# Mutating a minibinder against the flagellar chaperone FliS

A lone tryptophan sat among the helices of the binding site on the target, FliS, a flagellar secretion chaperone from Gammaproteobacteria. Facing it was an 87-residue minibinder.

Target sequence: MYTKTGNSAYTAVSLDSQITGATPHQLIVLLYDGAINAMKRAEIYFQSGNIARRGEMISRAINIIDNGLRAGLDHEKGGKIAEELESLYDYISRTLLEANLNKSGEKLPHLIALMTGMAETWQAIAPQQKQVKHG

Starting binder sequence: MKKAEKKLKKLQKKVKNMSDDPKDQFKLVIELQGFIVSLKFELVKNEDDEEVVKEIEKIEKEARKLIENNPDLKKALMELFHLLYPQ

Computed backbone of the complex, before any changes:
Amino acid sequence: MYTKTGNSAYTAVSLDSQITGATPHQLIVLLYDGAINAMKRAEIYFQSGNIARRGEMISRAINIIDNGLRAGLDHEKGGKIAEELESLYDYISRTLLEANLNKSGEKLPHLIALMTGMAETWQAIAPQQKQVKHG
Amino acid sequence: MKKAEKKLKKLQKKVKNMSDDPKDQFKLVIELQGFIVSLKFELVKNEDDEEVVKEIEKIEKEARKLIENNPDLKKALMELFHLLYPQ
Repeated sequence: MYTKTGNSAYTAVSLDSQITGATPHQLIVLLYDGAINAMKRAEIYFQSGNIARRGEMISRAINIIDNGLRAGLDHEKGGKIAEELESLYDYISRTLLEANLNKSGEKLPHLIALMTGMAETWQAIAPQQKQVKHG
Repeated sequence: MKKAEKKLKKLQKKVKNMSDDPKDQFKLVIELQGFIVSLKFELVKNEDDEEVVKEIEKIEKEARKLIENNPDLKKALMELFHLLYPQ
């Protein structure tokens, strides 16, 4: 009974609650943060030799990148910039997969830096208004 | 590298001389964002050269500041964001 050991279901509900309250911009920033966090954890597991957790984190990052960030792009409205972003996402996703297959984490700092720089671009335009809500 | 610095200087001049017309501002932000993305491809290409990587990152940071320090360009970039992710 103690268990929130079905953590997947509990985690899914928590994430869905965040998404329900988030603006489109906040959602994309959250996806970046999730992918970057997974990549940083994978880096740790490369260093410690934990193959199972490494693969889990790499798969999580790839999922967020491919099924969140990449799939959300509107190529008709975004034009060339959408195509370029998709190419970057594709590179990062493929390189993450290769890192896991080749058991080499040496490119992860580079991939993390790329993702962080992309996230910072979108964070820089976030509204800085802190509004006092009713209550 | 000299090509990227030359492009940055051209963009700096365009921002300095930017018109008040939102259509012109939007075209400029597309050009700035395209340049920033191109610099990320240069990072990929040059990942093994720490000195080149640091120089590209410096240029990218300067390009991002052109947007961050300009309220009109920040607004235009948010418009571009909504075209990319219209949700």

All structures and binding outcomes here were computed, not measured. A script chose the mutations and applied each trial to the best design so far.

## Trial 1: L84W

Binder L84, in helix 4, nestled among target L73, G78, I81, A82, L85 and W122, and its backbone hydrogen-bonded to that of target D74. L84W likely made a far poorer binder than the starting design. The variant could not be placed on the target with confidence, perhaps because tryptophan was too bulky for the pocket. Leucine stayed.

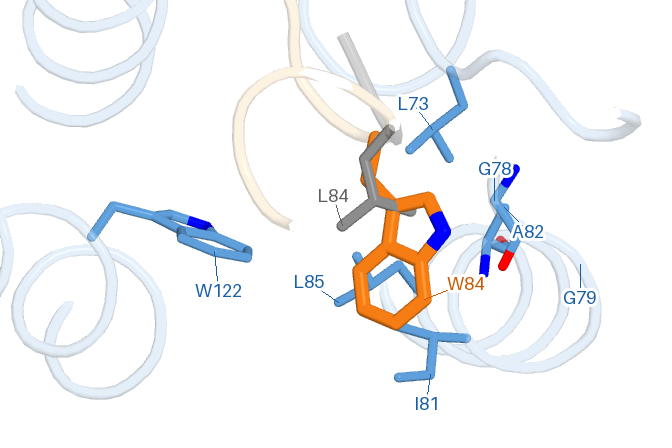
L84W laid onto the earlier pose, with the old side chain gray, the new one orange, and target residues including L73, I81, L85 and W122 blue. Only one of the repeated predictions is pictured each time, with dashes for its possible hydrogen bonds; some don't hold up in repeat predictions, and the text doesn't count them.

## Trial 2: K74F and P86K

Binder K74, in helix 4, lay against target I125, and the binder's loop residue P86 against target D74. With K74F and P86K, the binder was expected to bind far less tightly. No reliable pose emerged to show new contacts, and neither mutation could be blamed alone. Both were dropped.

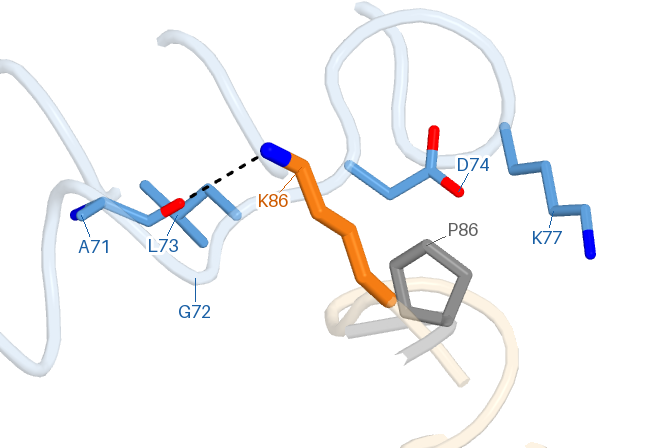
P86K beside target G72, L73, D74 and K77.

## Trial 3: I30L and V44I

In binder helix 2, I30 grazed target I81 and V44 rested against target Y91. Together, I30L and V44I were predicted to benefit binding, and both were kept. L30 still only grazed I81, while I44 reached target L114 as well as Y91. Its extra carbon may have filled a hydrophobic gap, though neither mutation was tested alone.

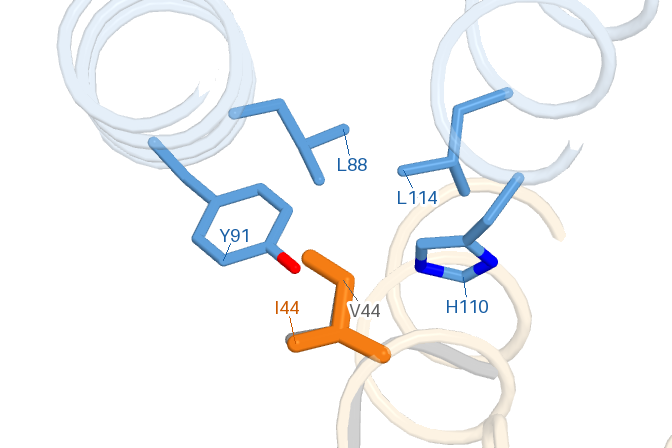
V44I with target L88, Y91, H110 and L114.

## Trial 4: P86G

P86, in the binder's C-terminal loop, leaned on target D74. P86G likely gave a poorer binder than the best design so far and was discarded. Glycine made no lasting target contact, and neighbouring binder Y85 lost its packing against target L69. The rigid proline may have helped hold the loop in place.

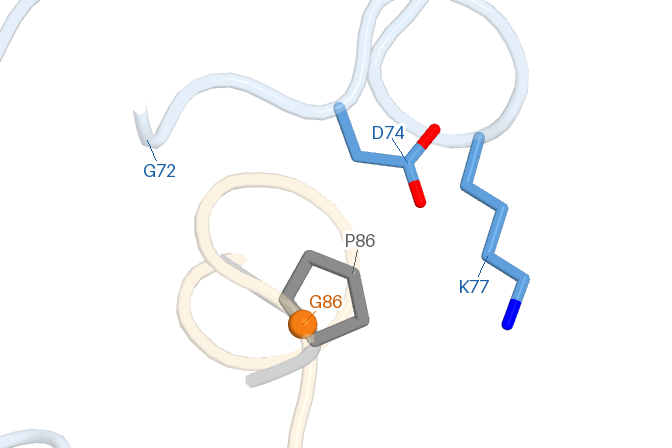
P86G near target G72, D74 and K77.

## Trial 5: L32I

Binder L32, in helix 2, had no persistent contact with the target. With L32I, the binder was expected to bind about as tightly. Isoleucine also stayed off the interface, which probably explained the tolerance, although binder Q33 lost touch with target I81. The mutation was not kept.

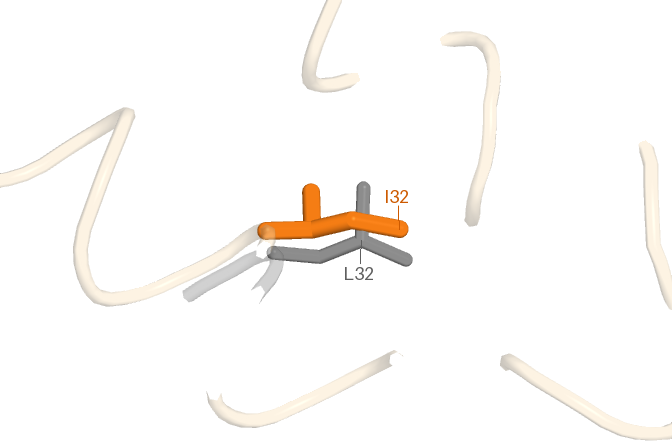
L32I, with no target residue near enough to draw.

## Trial 6: K74Q

Binder K74 lay against target I125. K74Q was predicted to be beneficial and was carried forward. Glutamine only brushed target A124 and I125, so the contacts did not explain the gain. One possibility was that a neutral side chain sat more comfortably than a charged one beside this nonpolar patch.

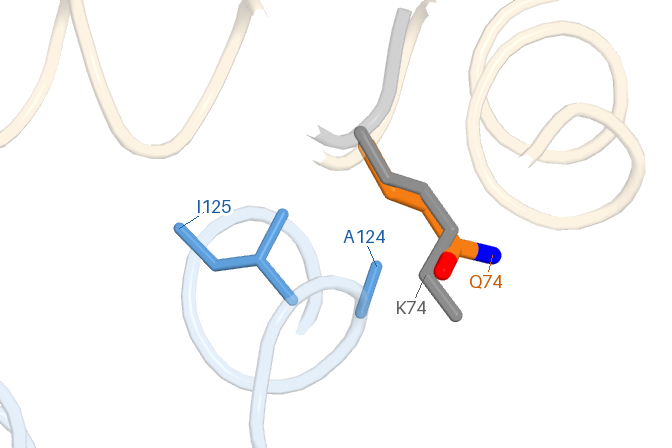
K74Q beside target A124 and I125.

## Trial 7: P86G

With Q74 in place, binder P86 touched target K77 as well as D74. Here P86G likely produced a far poorer binder than the best design so far. Glycine lost both contacts and only skimmed target P24, again suggesting that the loop depended on proline's shape and stiffness. Proline stayed.

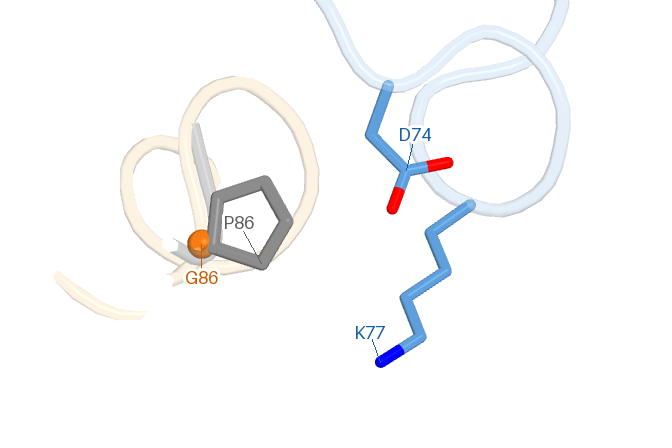
P86G with target D74 and K77.

## Trial 8: Y85F

The binder's loop residue Y85 lay against target I28, L69, G72 and L73, hydrogen-bonding to target Y89 and the L69 backbone. With Y85F, the binder was expected to bind far less tightly. The ring kept its neighbours and binder F81 gained target I125, but both hydrogen bonds vanished with the hydroxyl. They seemed to matter in this particular design, and tyrosine was retained.

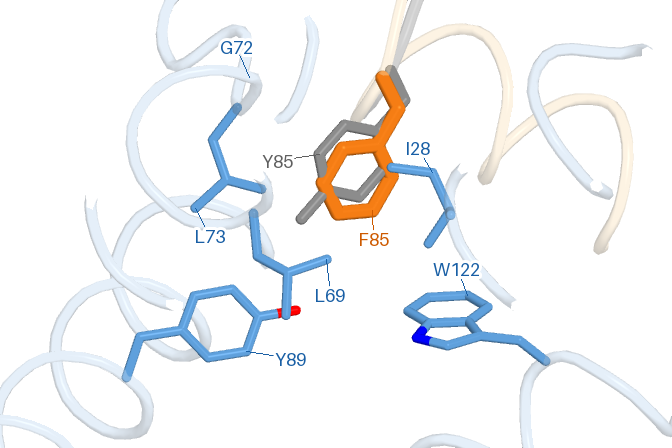
Y85F among target I28, L69, G72, L73, Y89 and W122.

## Trial 9: E68K and L83F

Binder E68, in helix 3, touched target A124, and binder L83, in helix 4, touched target K77. E68K with L83F was predicted to be strongly detrimental, and both were dropped. K68 made only glancing contact with A124, while F83 stayed against K77. Either the charge reversal or the larger ring could have been responsible.

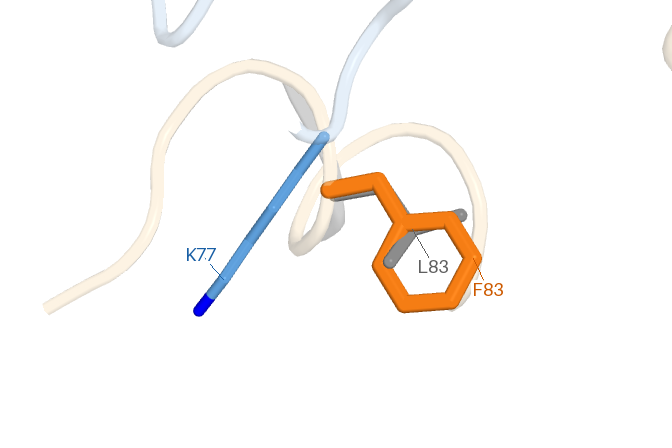
L83F next to target K77.

## Trial 10: Q33L

Binder Q33, a polar residue in helix 2, sat against target I81. Q33L likely made a far better binder than the best design so far and was adopted. Leucine reached both I81 and the target's tryptophan, W122. Binder L30 and V37 also settled against target I81, and binder I36 against target T121, although binder L77 lost W122. Replacing an amide with hydrocarbon probably seated helix 2 more snugly on this hydrophobic surface.

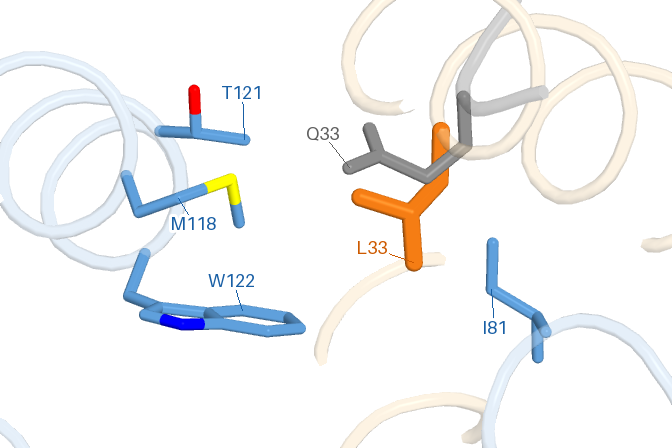
Q33L with target I81, M118, T121 and W122.

## Trial 11: E47N and E68T

The binder's loop residue E47 formed a salt bridge with target K107 and a hydrogen bond with target H110. Binder E68 touched target A124 and paired with target K130. With E47N and E68T, binding was expected to be about as tight. N47 rested against H110 and T68 against A124, without either salt bridge, suggesting that those charge pairs added little. Neither mutation was kept.

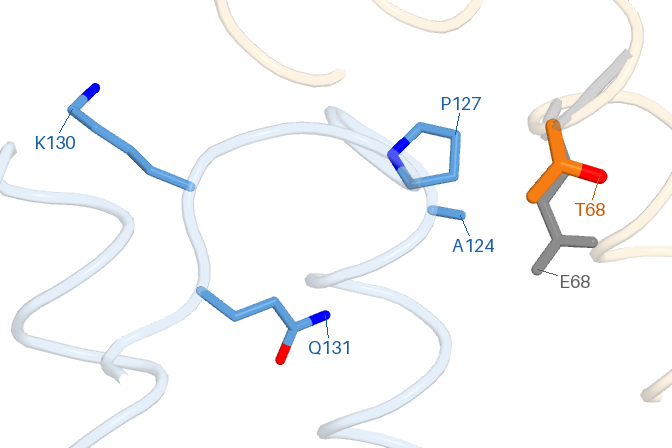
E68T near target A124, P127, K130 and Q131.

## Trial 12: Y85F

In the design carrying L33, binder Y85 still hydrogen-bonded to target Y89 and the L69 backbone. This time Y85F was predicted to be neutral, and it was not adopted. Phenylalanine kept target I28, G72 and L73 but lost L69 and both bonds. Better packing along helix 2 may have made the hydroxyl dispensable.

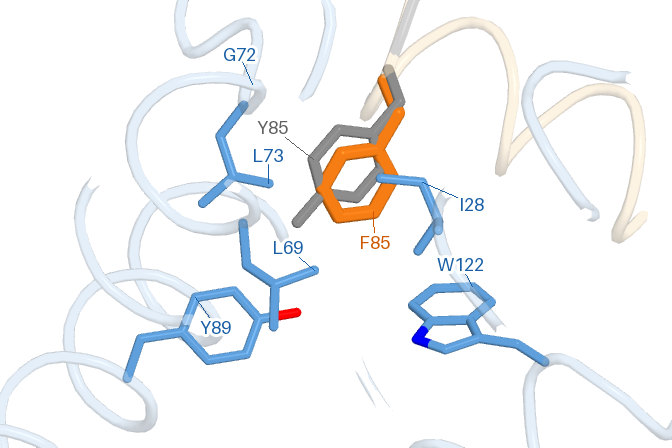
Y85F beside target I28, L69, L73 and Y89.

## Trial 13: E57S

Binder E57, in helix 3, just reached target A113. E57S likely left the binder on par with the best design so far. Serine made no consistent contact, and there had probably been little to lose at this peripheral position. Glutamate stayed.

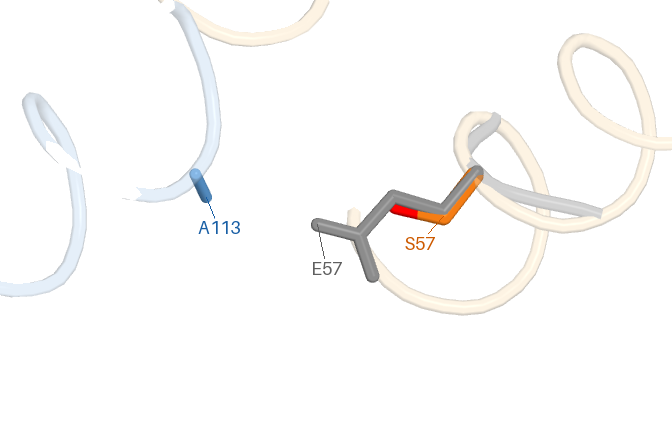
E57S near target A113.

## Trial 14: L84N

Binder L84 occupied the pocket of target L73, I81, A82 and L85, with its backbone bonded to target D74. With L84N, the binder was expected to bind far less tightly. It took a different pose, in which asparagine hydrogen-bonded to the backbones of target L30 and G34 and touched target D33. A polar amide apparently suited the greasy pocket poorly, and it was rejected.

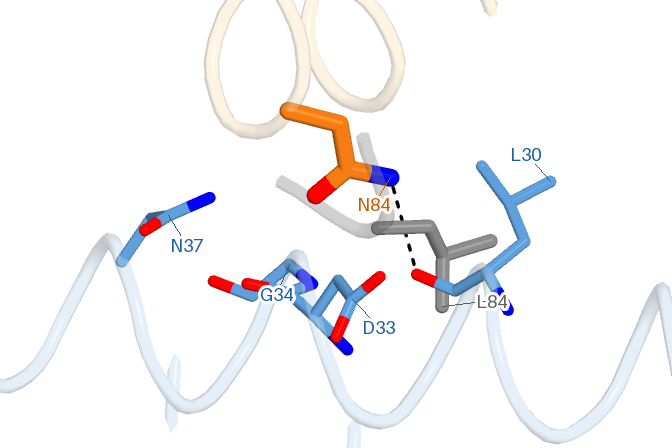
L84N, with the old binder laid onto the new pose, beside target L30, D33, G34 and N37.

## Trial 15: E47N

Binder E47 engaged target K107 and H110. On its own, E47N was predicted to be neutral and was not retained. Asparagine lay against H110, while the K107 salt bridge disappeared, as did the one between binder E68 and target K130. Competition from water may have limited the value of these pairs.

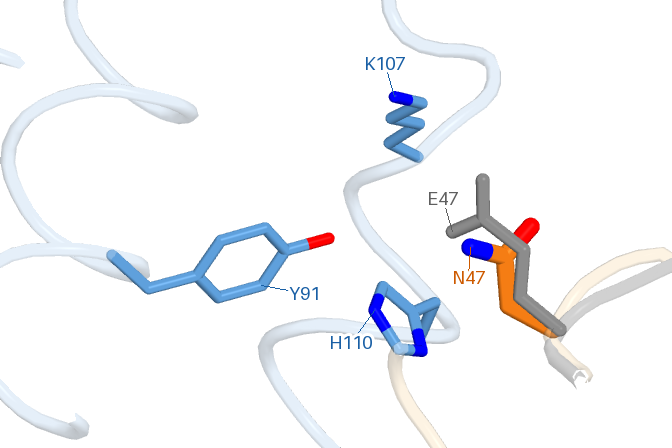
E47N with target Y91, K107 and H110.

## Trial 16: E47I

The same binder glutamate, partner to target K107 and H110, became a hydrophobic residue. The E47I binder was likely on par with the best design so far and was set aside. Isoleucine touched H110, while binder I36 lost target T121 and binder E68 lost its bridge to target K130. Position 47 appeared to accept quite different chemistries.

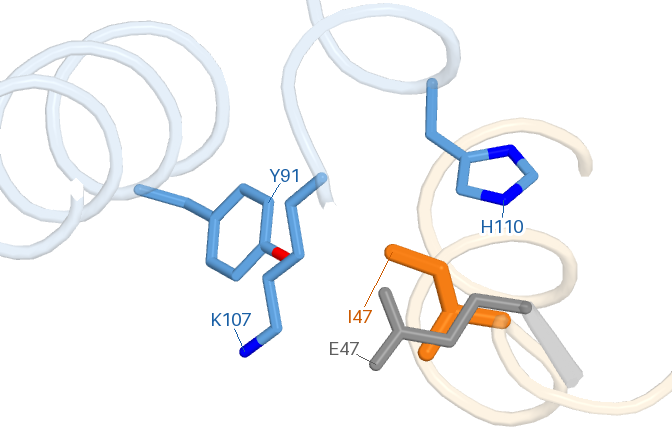
E47I with target Y91, K107 and H110.

## Trial 17: L33Y and V37G

In binder helix 2, L33 contacted target I81 and W122, and V37 contacted target I81, E84 and M118. With L33Y and V37G, far weaker binding was expected, and both were dropped.

Tyrosine reached target I81, T121 and W122, and binder L77 regained W122, but glycine held no contact. Binder L30 and I36 lost their target partners, and binder R64 lost its hydrogen bond to the target G117 backbone. Glycine may have left a hole or loosened the helix, or tyrosine may have crowded it.

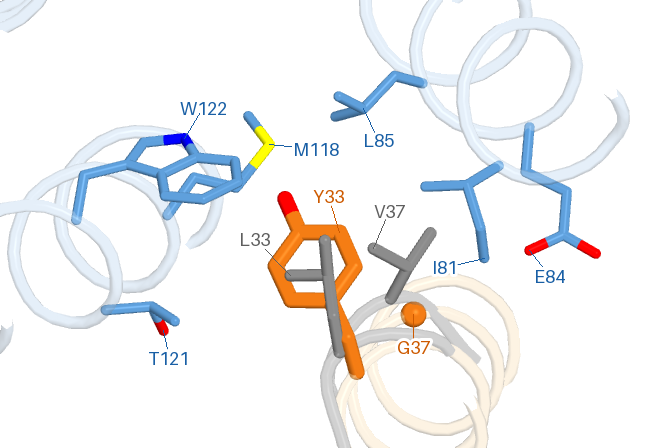
L33Y and V37G facing target I81, E84, M118, T121 and W122.

## Trial 18: K40L and Y85F

Binder K40, in helix 2, stretched across target L88, L114, G117 and M118, while binder Y85 held its hydrogen bonds to target L69 and Y89. K40L with Y85F was predicted to be neutral, and neither was kept.

L40 retained all but G117, suggesting that lysine had served mainly through its hydrocarbon stem. F85 touched target I28, G72, L73 and W122 without hydrogen bonds. Elsewhere, binder L77 gained target W122 and binder V37 lost target E84.

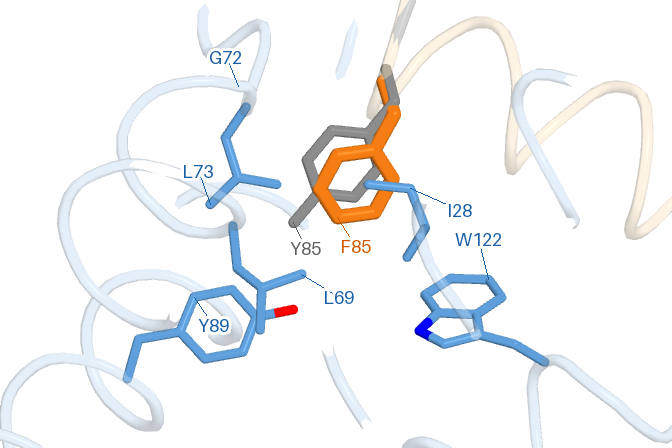
Y85F near target I28, G72, L73 and W122.

## Trial 19: I44H

Binder I44 spanned target Y91 and L114. I44H likely made a far poorer binder than the best design so far and was discarded. Histidine stayed against Y91 and hydrogen-bonded to it but lost L114, and binder R64 lost its bond to target G117. The new hydrogen bond apparently could not replace the aliphatic packing.

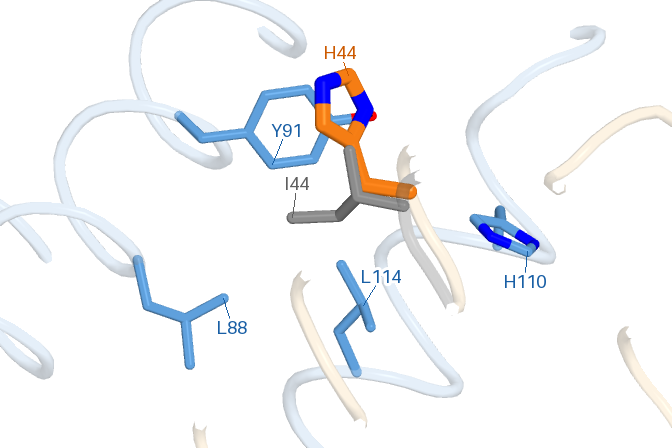
I44H among target L88, Y91, H110 and L114.

## The final design

The best design overall came from trial 10 and carried I30L, Q33L, V44I and K74Q. It was predicted to bind far better than the start, with a confidently modelled interface.

Final binder sequence: MKKAEKKLKKLQKKVKNMSDDPKDQFKLVLELLGFIVSLKFELIKNEDDEEVVKEIEKIEKEARKLIENNPDLQKALMELFHLLYPQ

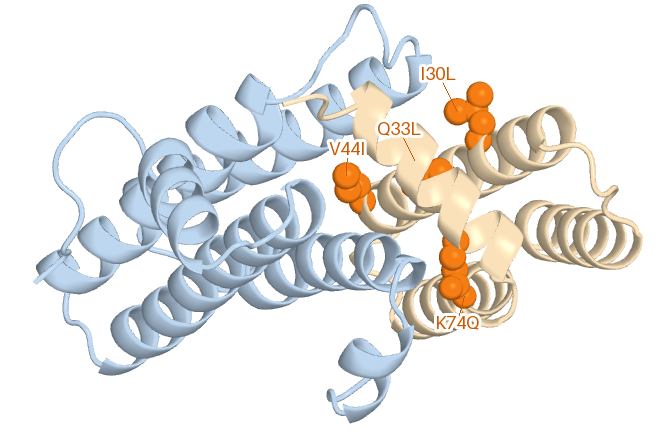
The final complex, with the target pale blue, the binder pale orange and the side chains changed from the start as orange spheres.

## What FliS wanted from a binder

The predictions favored a hydrophobic face on binder helix 2. Leucine at 33, against target I81 and W122, gave the clearest gain, flanked by binder L30, I36 and V37. Position 44 preferred an aliphatic side chain to histidine against target Y91 and L114, while position 40 appeared to accept lysine or leucine.

Toward the binder's C-terminus, the predictions favored glutamine over lysine at 74, leucine at 84 in the pocket around target L73 and L85, and proline at 86. Binder F81 covered target P24, H25, I28 and W122 but was never varied. Tyrosine was the safer aromatic at binder position 85, since phenylalanine was tolerated only after Q33L. Binder positions 32, 47 and 57 tolerated every substitution tried.

The predictions argued against tryptophan or asparagine at binder position 84, glycine at 86 and histidine at 44. They also disfavored K74F with P86K, E68K with L83F, and L33Y with V37G, though these were judged only as pairs.